# Fitting an antibody to the charged and aromatic surface of SoxXA-binding protein

A site that mixes charged and nonpolar groups poses a chemical problem: a binder has to cover the greasy surface without burying charges that lack partners. On this gammaproteobacterial SoxXA-binding protein, a loop rich in lysine and tryptophan lies beside helices presenting phenylalanine, isoleucine and aspartate.

Target sequence: MKKLIPIIGLSLMLTGLAQASDDALKAAYESELQETQAAVEKAASVGGEWRDIRWKKSKKKFLPNAIKAAKAGDYVKALNLLDIAKFQAIAGYKQAMAQKNAGPRF

Starting antibody Fv: VH: EVQLVQSGAEVKKPGSSVKVSCKASGYTFGDDYIHWVRQAPGQGLEWIGEILPRHEYTNYNQKFKDRATLTVDKSTSTAYMELSSLRSEDTAVYYCARRKVSGKPGRGLDIWGQGTLVTVSS VL: DIQMTQSPSSVSASVGDRVTITCKASQGIDNDLAWYQQKPGKSPKLLIYAGGNLQSGVPSRFSDSGSGTDFTLTISSLQPEDFATYFCQQYYDDPYTFGGGTKVEIK

Modelled complex:
Amino acid sequence: MKKLIPIIGLSLMLTGLAQASDDALKAAYESELQETQAAVEKAASVGGEWRDIRWKKSKKKFLPNAIKAAKAGDYVKALNLLDIAKFQAIAGYKQAMAQKNAGPRF
Amino acid sequence: EVQLVQSGAEVKKPGSSVKVSCKASGYTFGDDYIHWVRQAPGQGLEWIGEILPRHEYTNYNQKFKDRATLTVDKSTSTAYMELSSLRSEDTAVYYCARRKVSGKPGRGLDIWGQGTLVTVSS
Amino acid sequence: DIQMTQSPSSVSASVGDRVTITCKASQGIDNDLAWYQQKPGKSPKLLIYAGGNLQSGVPSRFSDSGSGTDFTLTISSLQPEDFATYFCQQYYDDPYTFGGGTKVEIK
């Protein structure tokens, strides 16, 4: 039962996040923010942090703009931007580790 | 093999809309950007916008922001570009193209669809 | 918007000639520039991206140089299949603008 609840909960949570209360969305945001920040710092530590995550010259700035959306109370937008930042941080970490080249090029 | 296959040519009247499809195969559709670019007859290339399909994140050329809509159907690995309020100057070949998500330096558009001619005439 | 000024607009050349095409950006774009080849009735084909990164399957007679604002595509020994229109594109900042194109024609 516990293993099935996470699978069902994930599908319902995505639908439920669209329909959930602000308190539930805020809690999800705070959890995802911590995970995303950790992934970004991990990518940065090996030179795998990609430009659109938080580089000041990028117009995308997924992580800062997620935080900004949450401060404005738009947790649905914030969660979507966090997921992009986390996905790119994980991908950038994997690319850097596979190439063993840390840096903004490669 | 990585491919982007687009829908067929369309003839439209001014004021109507067109929706061009772009079906991807041979790679993980949601992980890379799909860009839309057009080329009027005998003219250069013009960037319309981009979409990151997994998250449906869109970014538009401001010129098209009020008329262009980029969407995806992740279950069919298909991207769509809809352009509304068509005018004769929208007559062009419309391309989809992939840009791999990458660090710095970024990547170019490495895979292109075959193009879709949209003709707008009265 | 970053303007990409491409020159010349056309060039007449013979097989074996060295052909040089330039693009100038209206502001610095680091190395966020790509070069494309387009033949009549076909979609563009990526040649080079990010300063010196030759796309797989592109012959070594194609090279580029430059950074910042001034960029050059060189075809060291023009071949019959190289008669086409060439475009640069910056992808430093949206909108991701293209140069006006350079048509390379047989002399």

Numbering is sequential along each chain. All structures and binding outcomes here are computed predictions, with no experimental support.

## The heavy-chain loops and the target's helices

What happens when heavy-chain Asp31→Met is paired with heavy-chain His55→Tyr? Predicted binding is weaker than for the starting design. Met31 keeps the contact with target Phe87, and Tyr55 still lies against target Asp83, Ile84 and Phe87. Its hydrogen bond now goes to the Asp83 backbone, which may be less favorable, although either mutation could be responsible.

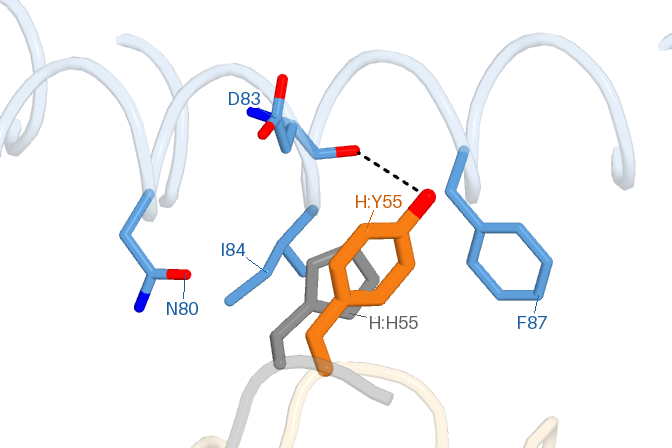
Heavy-chain His55→Tyr, with the old side chain gray, the new one orange, and target Asn80, Asp83, Ile84 and Phe87 blue. Each close-up shows one of several predicted models, with close polar atoms joined by dashes; the text goes by what most predictions agree on, which may be fewer bonds.

How do heavy-chain Tyr57→Ile and Lys104→Phe fare? They are predicted to destabilize the complex greatly. Originally, Tyr57 rests against target Lys60, Phe62 and Ile84, and Lys104 against target Trp55. The variant cannot be placed reliably on the target, so its new contacts are unknown.

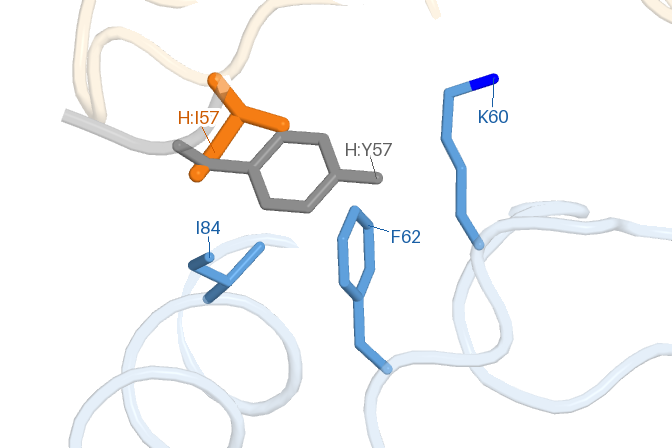
Heavy-chain Tyr57→Ile beside target Lys60, Phe62 and Ile84.

What about heavy-chain Tyr57→Val with Gly106→Ser? The predicted effect is strongly negative, again with no dependable bound structure. Gly106 only grazes target Arg51, whereas Tyr57 spans a lysine and nonpolar side chains that the shorter valine may fail to reach.

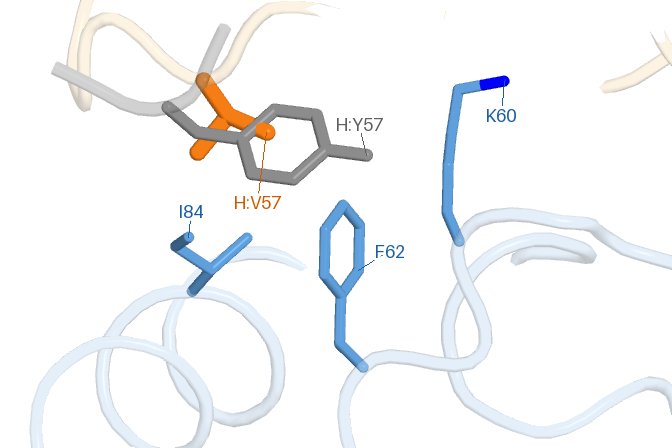
Heavy-chain Tyr57→Val with target Lys60, Phe62 and Ile84.

Does heavy-chain Tyr57→Val behave differently alongside heavy-chain Ser102→Tyr? This variant is also expected to be a much weaker binder than the start. Ser102 originally just brushes target Trp50, and the new binding arrangement is uncertain. Adding a ring at 102 apparently does not make up for removing one at 57.

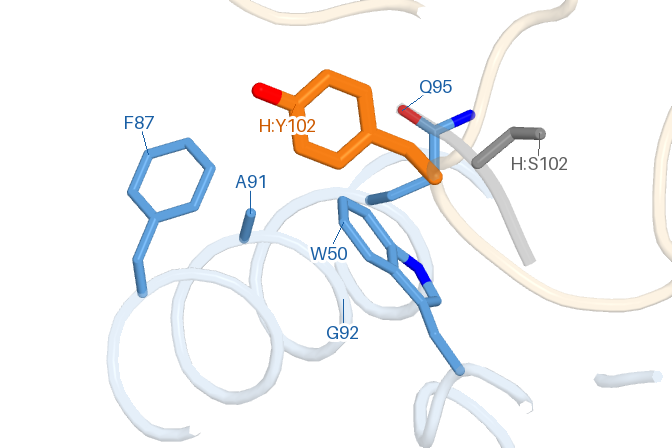
Heavy-chain Ser102→Tyr near target Trp50, Phe87, Ala91, Gly92 and Gln95.

## Both antibody chains around the target loop

What follows from heavy-chain Ser102→Trp and light-chain Tyr92→Glu? Predicted binding is essentially unchanged, so the starting design stays. Trp102 reaches target Gln95, while Glu92 gives up the tyrosine's contact with target Trp55 and only skims target Lys57. A salt bridge also appears between heavy-chain Arg99 and target Asp52, so gains and losses may cancel.

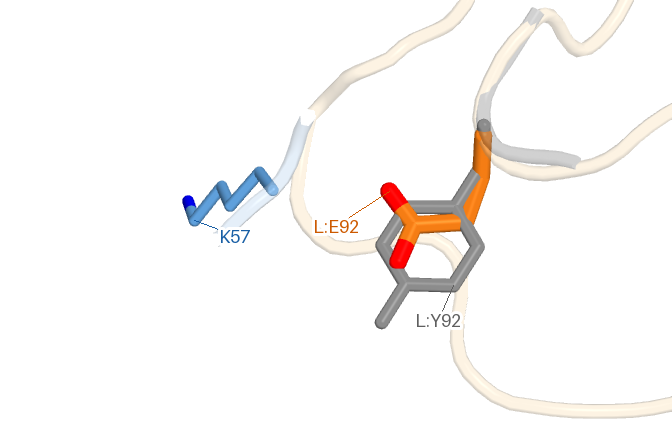
Light-chain Tyr92→Glu near target Lys57, with the old binder superimposed on the new pose.

How does heavy-chain His55→Phe combine with light-chain Tyr92→Thr? The pair is predicted to stabilize the complex, and both mutations are carried forward. Phe55 keeps the packing against target Asp83, Ile84 and Phe87 but loses the hydrogen bond. Thr92 leaves target Trp55 and lightly touches Arg51 and Lys57. Elsewhere, heavy-chain Ser102 gains a backbone-to-backbone hydrogen bond with target Arg51, which may outweigh those losses. Neither mutation can be credited alone.

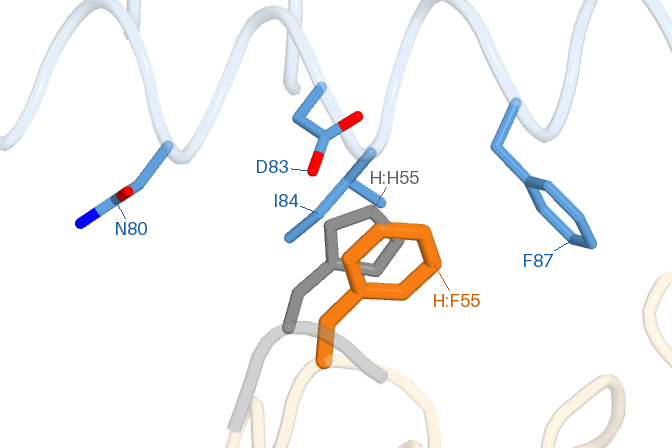
Heavy-chain His55→Phe among target Asn80, Asp83, Ile84 and Phe87.

## The heavy chain between target helix and loop

What do heavy-chain Phe55→Asn and Ser102→Ile do to the best design so far? Predicted binding is much weaker, and no trustworthy pose emerges. Asparagine may cover target Ile84 and Phe87 less well than a ring does. Whether the backbone bond from position 102 to target Arg51 survives is unknown.

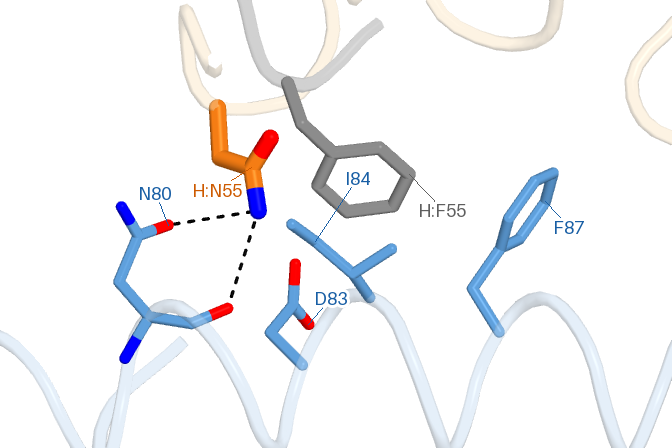
Heavy-chain Phe55→Asn beside target Asn80, Asp83, Ile84 and Phe87.

How does the complex respond to heavy-chain Tyr33→Arg and Gly106→Gln? The predicted effect is negative. Tyr33 hydrogen-bonds to target Asp52 and leans on target Lys60. Arg33 forms a salt bridge with Asp52 but brings positive charge close to Lys60, a likely source of repulsion. Gln106 makes fuller contact with target Arg51 than glycine does, yet the pose shifts, separating heavy-chain Asp31 from target Phe87 and breaking the heavy-chain Ser102 backbone bond.

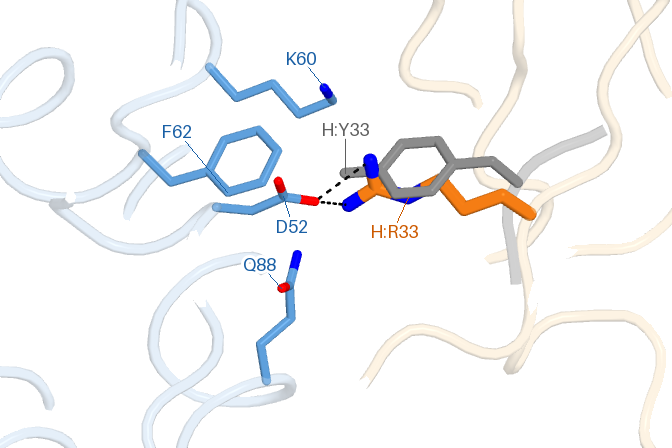
Heavy-chain Tyr33→Arg with target Asp52, Lys60, Phe62 and Gln88.

What comes of heavy-chain Tyr57→Ala with Val101→Ile? The variant is expected to be a far weaker binder. Alanine removes the ring that meets target Lys60, Phe62 and Ile84, while isoleucine enlarges the side chain facing target Trp50. No reliable structure shows the consequences, but every variant lacking Tyr57 has fared this way, which points toward the missing tyrosine.

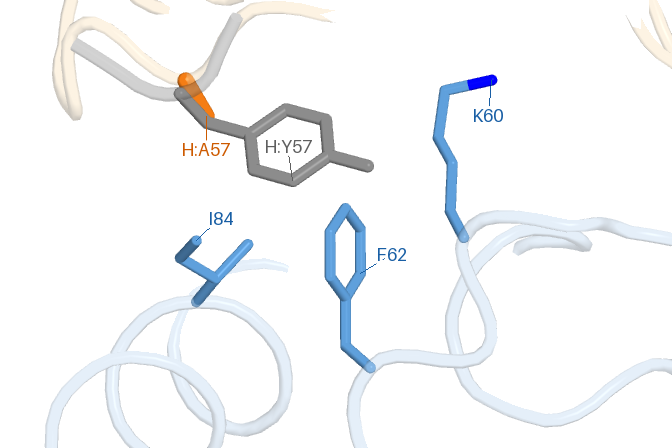
Heavy-chain Tyr57→Ala near target Lys60, Phe62 and Ile84.

What is the effect of heavy-chain Phe55→His with Val101→Pro? Predicted binding is much stronger, making this the best design so far. The restored His55 regains its hydrogen bond to target Asp83 and still contacts Ile84, though no longer Phe87. Pro101 sits against target Trp50, as valine does. Heavy-chain Tyr33 adds a hydrogen bond to target Gln88, and heavy-chain Tyr57 now reaches target Leu81. Proline restricts backbone motion and may hold its loop in a suitable shape, but its contribution is not isolated.

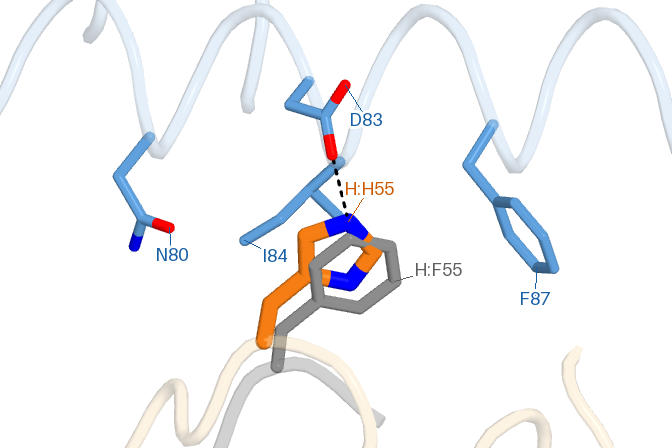
Heavy-chain Phe55→His among target Asn80, Asp83, Ile84 and Phe87.

What happens when heavy-chain His55→Arg and Gly103→Asp add charges? The predicted effect is about neutral, and neither is kept. Arg55 retains packing against target Asp83 and Ile84, forms a salt bridge with Asp83 and hydrogen-bonds to target Asn80. Asp103 rests on target Trp50, which glycine only brushes, and heavy-chain Arg54 also pairs with Asp83. The cost of stripping water from these charges may offset the added contacts.

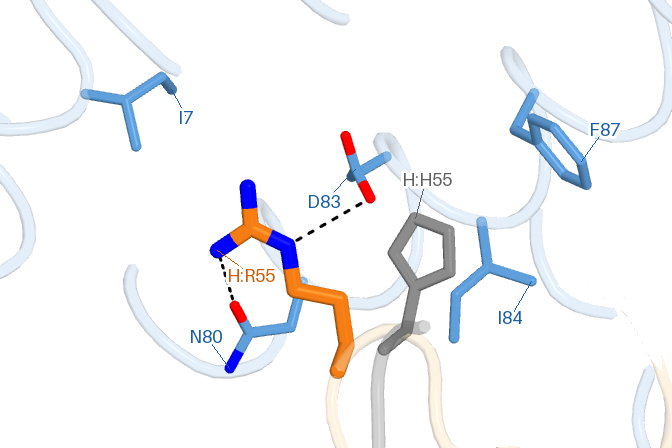
Heavy-chain His55→Arg with target Ile7, Asn80, Asp83, Ile84 and Phe87.

How do heavy-chain Leu52→Asn and Ser102→Lys perform? They are predicted to destabilize the complex severely, leaving its geometry uncertain. Leu52 has only marginal contact with target Ile84 and Gln88, while Ser102 bonds to the target Arg51 backbone. Lysine might be repelled by that arginine, or leucine might support its own loop; the contacts do not settle it.

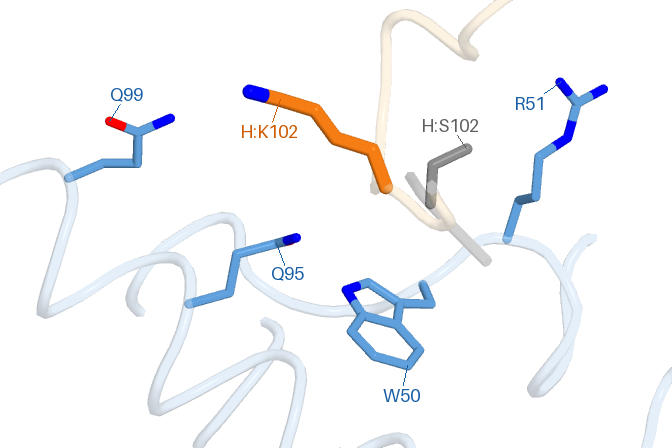
Heavy-chain Ser102→Lys near target Trp50, Arg51, Gln95 and Gln99.

What if heavy-chain Arg54→Tyr and Ser102→Tyr add aromatic rings? The predicted effect is sharply negative. Tyr54 preserves the contact with target Phe87, while Tyr102 trades the backbone bond to target Arg51 for packing against Trp50 and Gln95. Despite some other new contacts, heavy-chain Arg99 approaches the like-charged Arg51, heavy-chain Tyr57 leaves target Leu81, and light-chain Asp93 and Asp94 lose their salt bridges to target Lys59. The rings seem to disturb the wider fit.

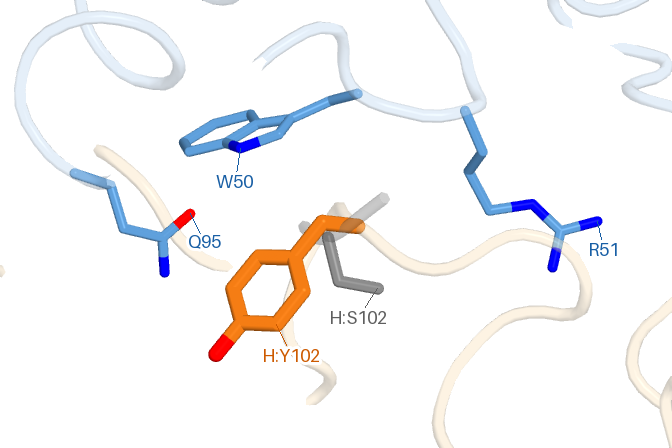
Heavy-chain Ser102→Tyr beside target Trp50, Arg51 and Gln95.

And the branched side chains of heavy-chain His55→Val and Ser102→Ile? Predicted binding is far weaker. Val55 touches target Ile84 but loses both packing and hydrogen bonding with Asp83. Ile102 keeps the backbone bond and lies against target Arg51, so that bond alone appears insufficient. Heavy-chain Tyr57 and Lys104 also lose contact with target Leu81 and Trp55, respectively.

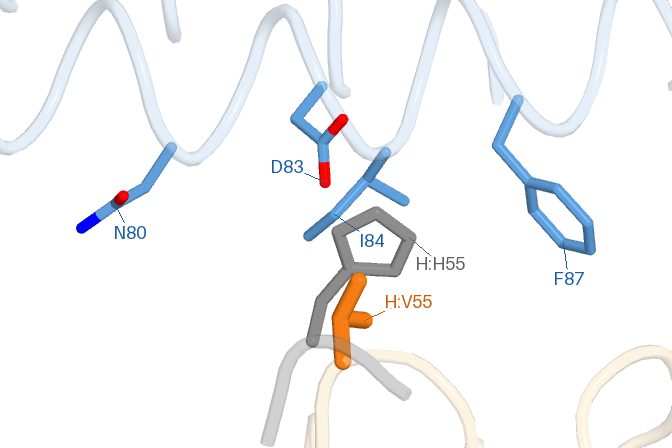
Heavy-chain His55→Val with target Asn80, Asp83, Ile84 and Phe87.

## The light chain and the target's lysines

What do light-chain Asp93→Asn and Tyr96→Thr change? Predicted binding stays about the same, and the mutations are not adopted. Asn93 loses the salt bridge to target Lys59 and merely grazes Lys57, while Thr96 loses the hydrogen bond to target Lys60. Light-chain Asp94 also stops pairing with Lys59. These polar contacts may contribute little overall, perhaps because water can replace them.

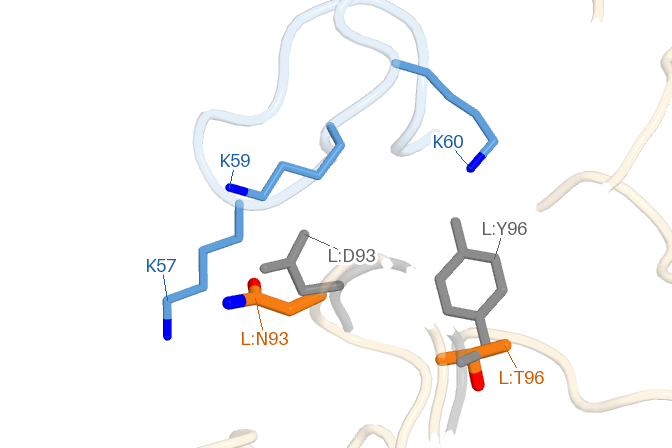
Light-chain Asp93→Asn and Tyr96→Thr near target Lys57, Lys59 and Lys60.

## The whole interface

The best design overall differs from the start by heavy-chain Val101→Pro and light-chain Tyr92→Thr. It is expected to be a much stronger binder, and its interface is modelled with confidence.

Final sequence: VH: EVQLVQSGAEVKKPGSSVKVSCKASGYTFGDDYIHWVRQAPGQGLEWIGEILPRHEYTNYNQKFKDRATLTVDKSTSTAYMELSSLRSEDTAVYYCARRKPSGKPGRGLDIWGQGTLVTVSS VL: DIQMTQSPSSVSASVGDRVTITCKASQGIDNDLAWYQQKPGKSPKLLIYAGGNLQSGVPSRFSDSGSGTDFTLTISSLQPEDFATYFCQQYTDDPYTFGGGTKVEIK

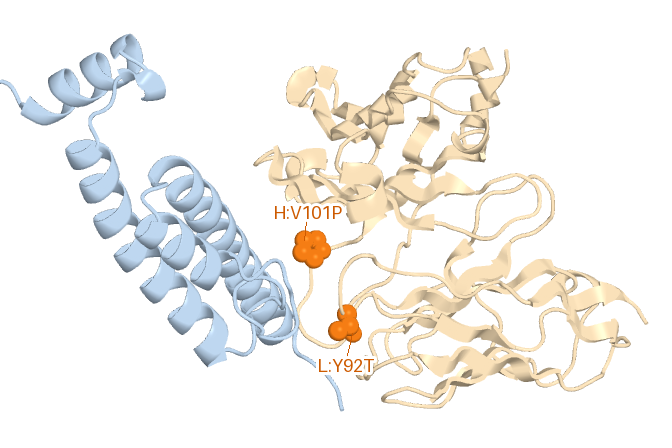
The final complex, with the target pale blue, the binder pale orange, and heavy-chain Pro101 and light-chain Thr92 as orange spheres.

The predictions favor keeping heavy-chain Tyr57 against target Lys60, Phe62, Leu81 and Ile84, although its replacements always come with another mutation. Heavy-chain position 55 appears to suit histidine, which both packs and hydrogen-bonds at target Asp83. Phenylalanine and arginine are also accommodated, while variants with tyrosine, asparagine or valine there have weaker predicted binding.

At the target loop, the favored arrangement has heavy-chain Pro101 against Trp50 and the heavy-chain Ser102 backbone bonded to Arg51. Heavy-chain Tyr33 links target Asp52 and Gln88, and heavy-chain Glu50 pairs with target Lys60. The light chain accepts a small threonine at 92 and offers aspartates to the target's basic residues, though its salt bridges to Lys59 look dispensable.

The predictions argue against aliphatic side chains at heavy-chain 57, added positive charge beside target Lys60, and enlarging heavy-chain 102 once its backbone bond has formed.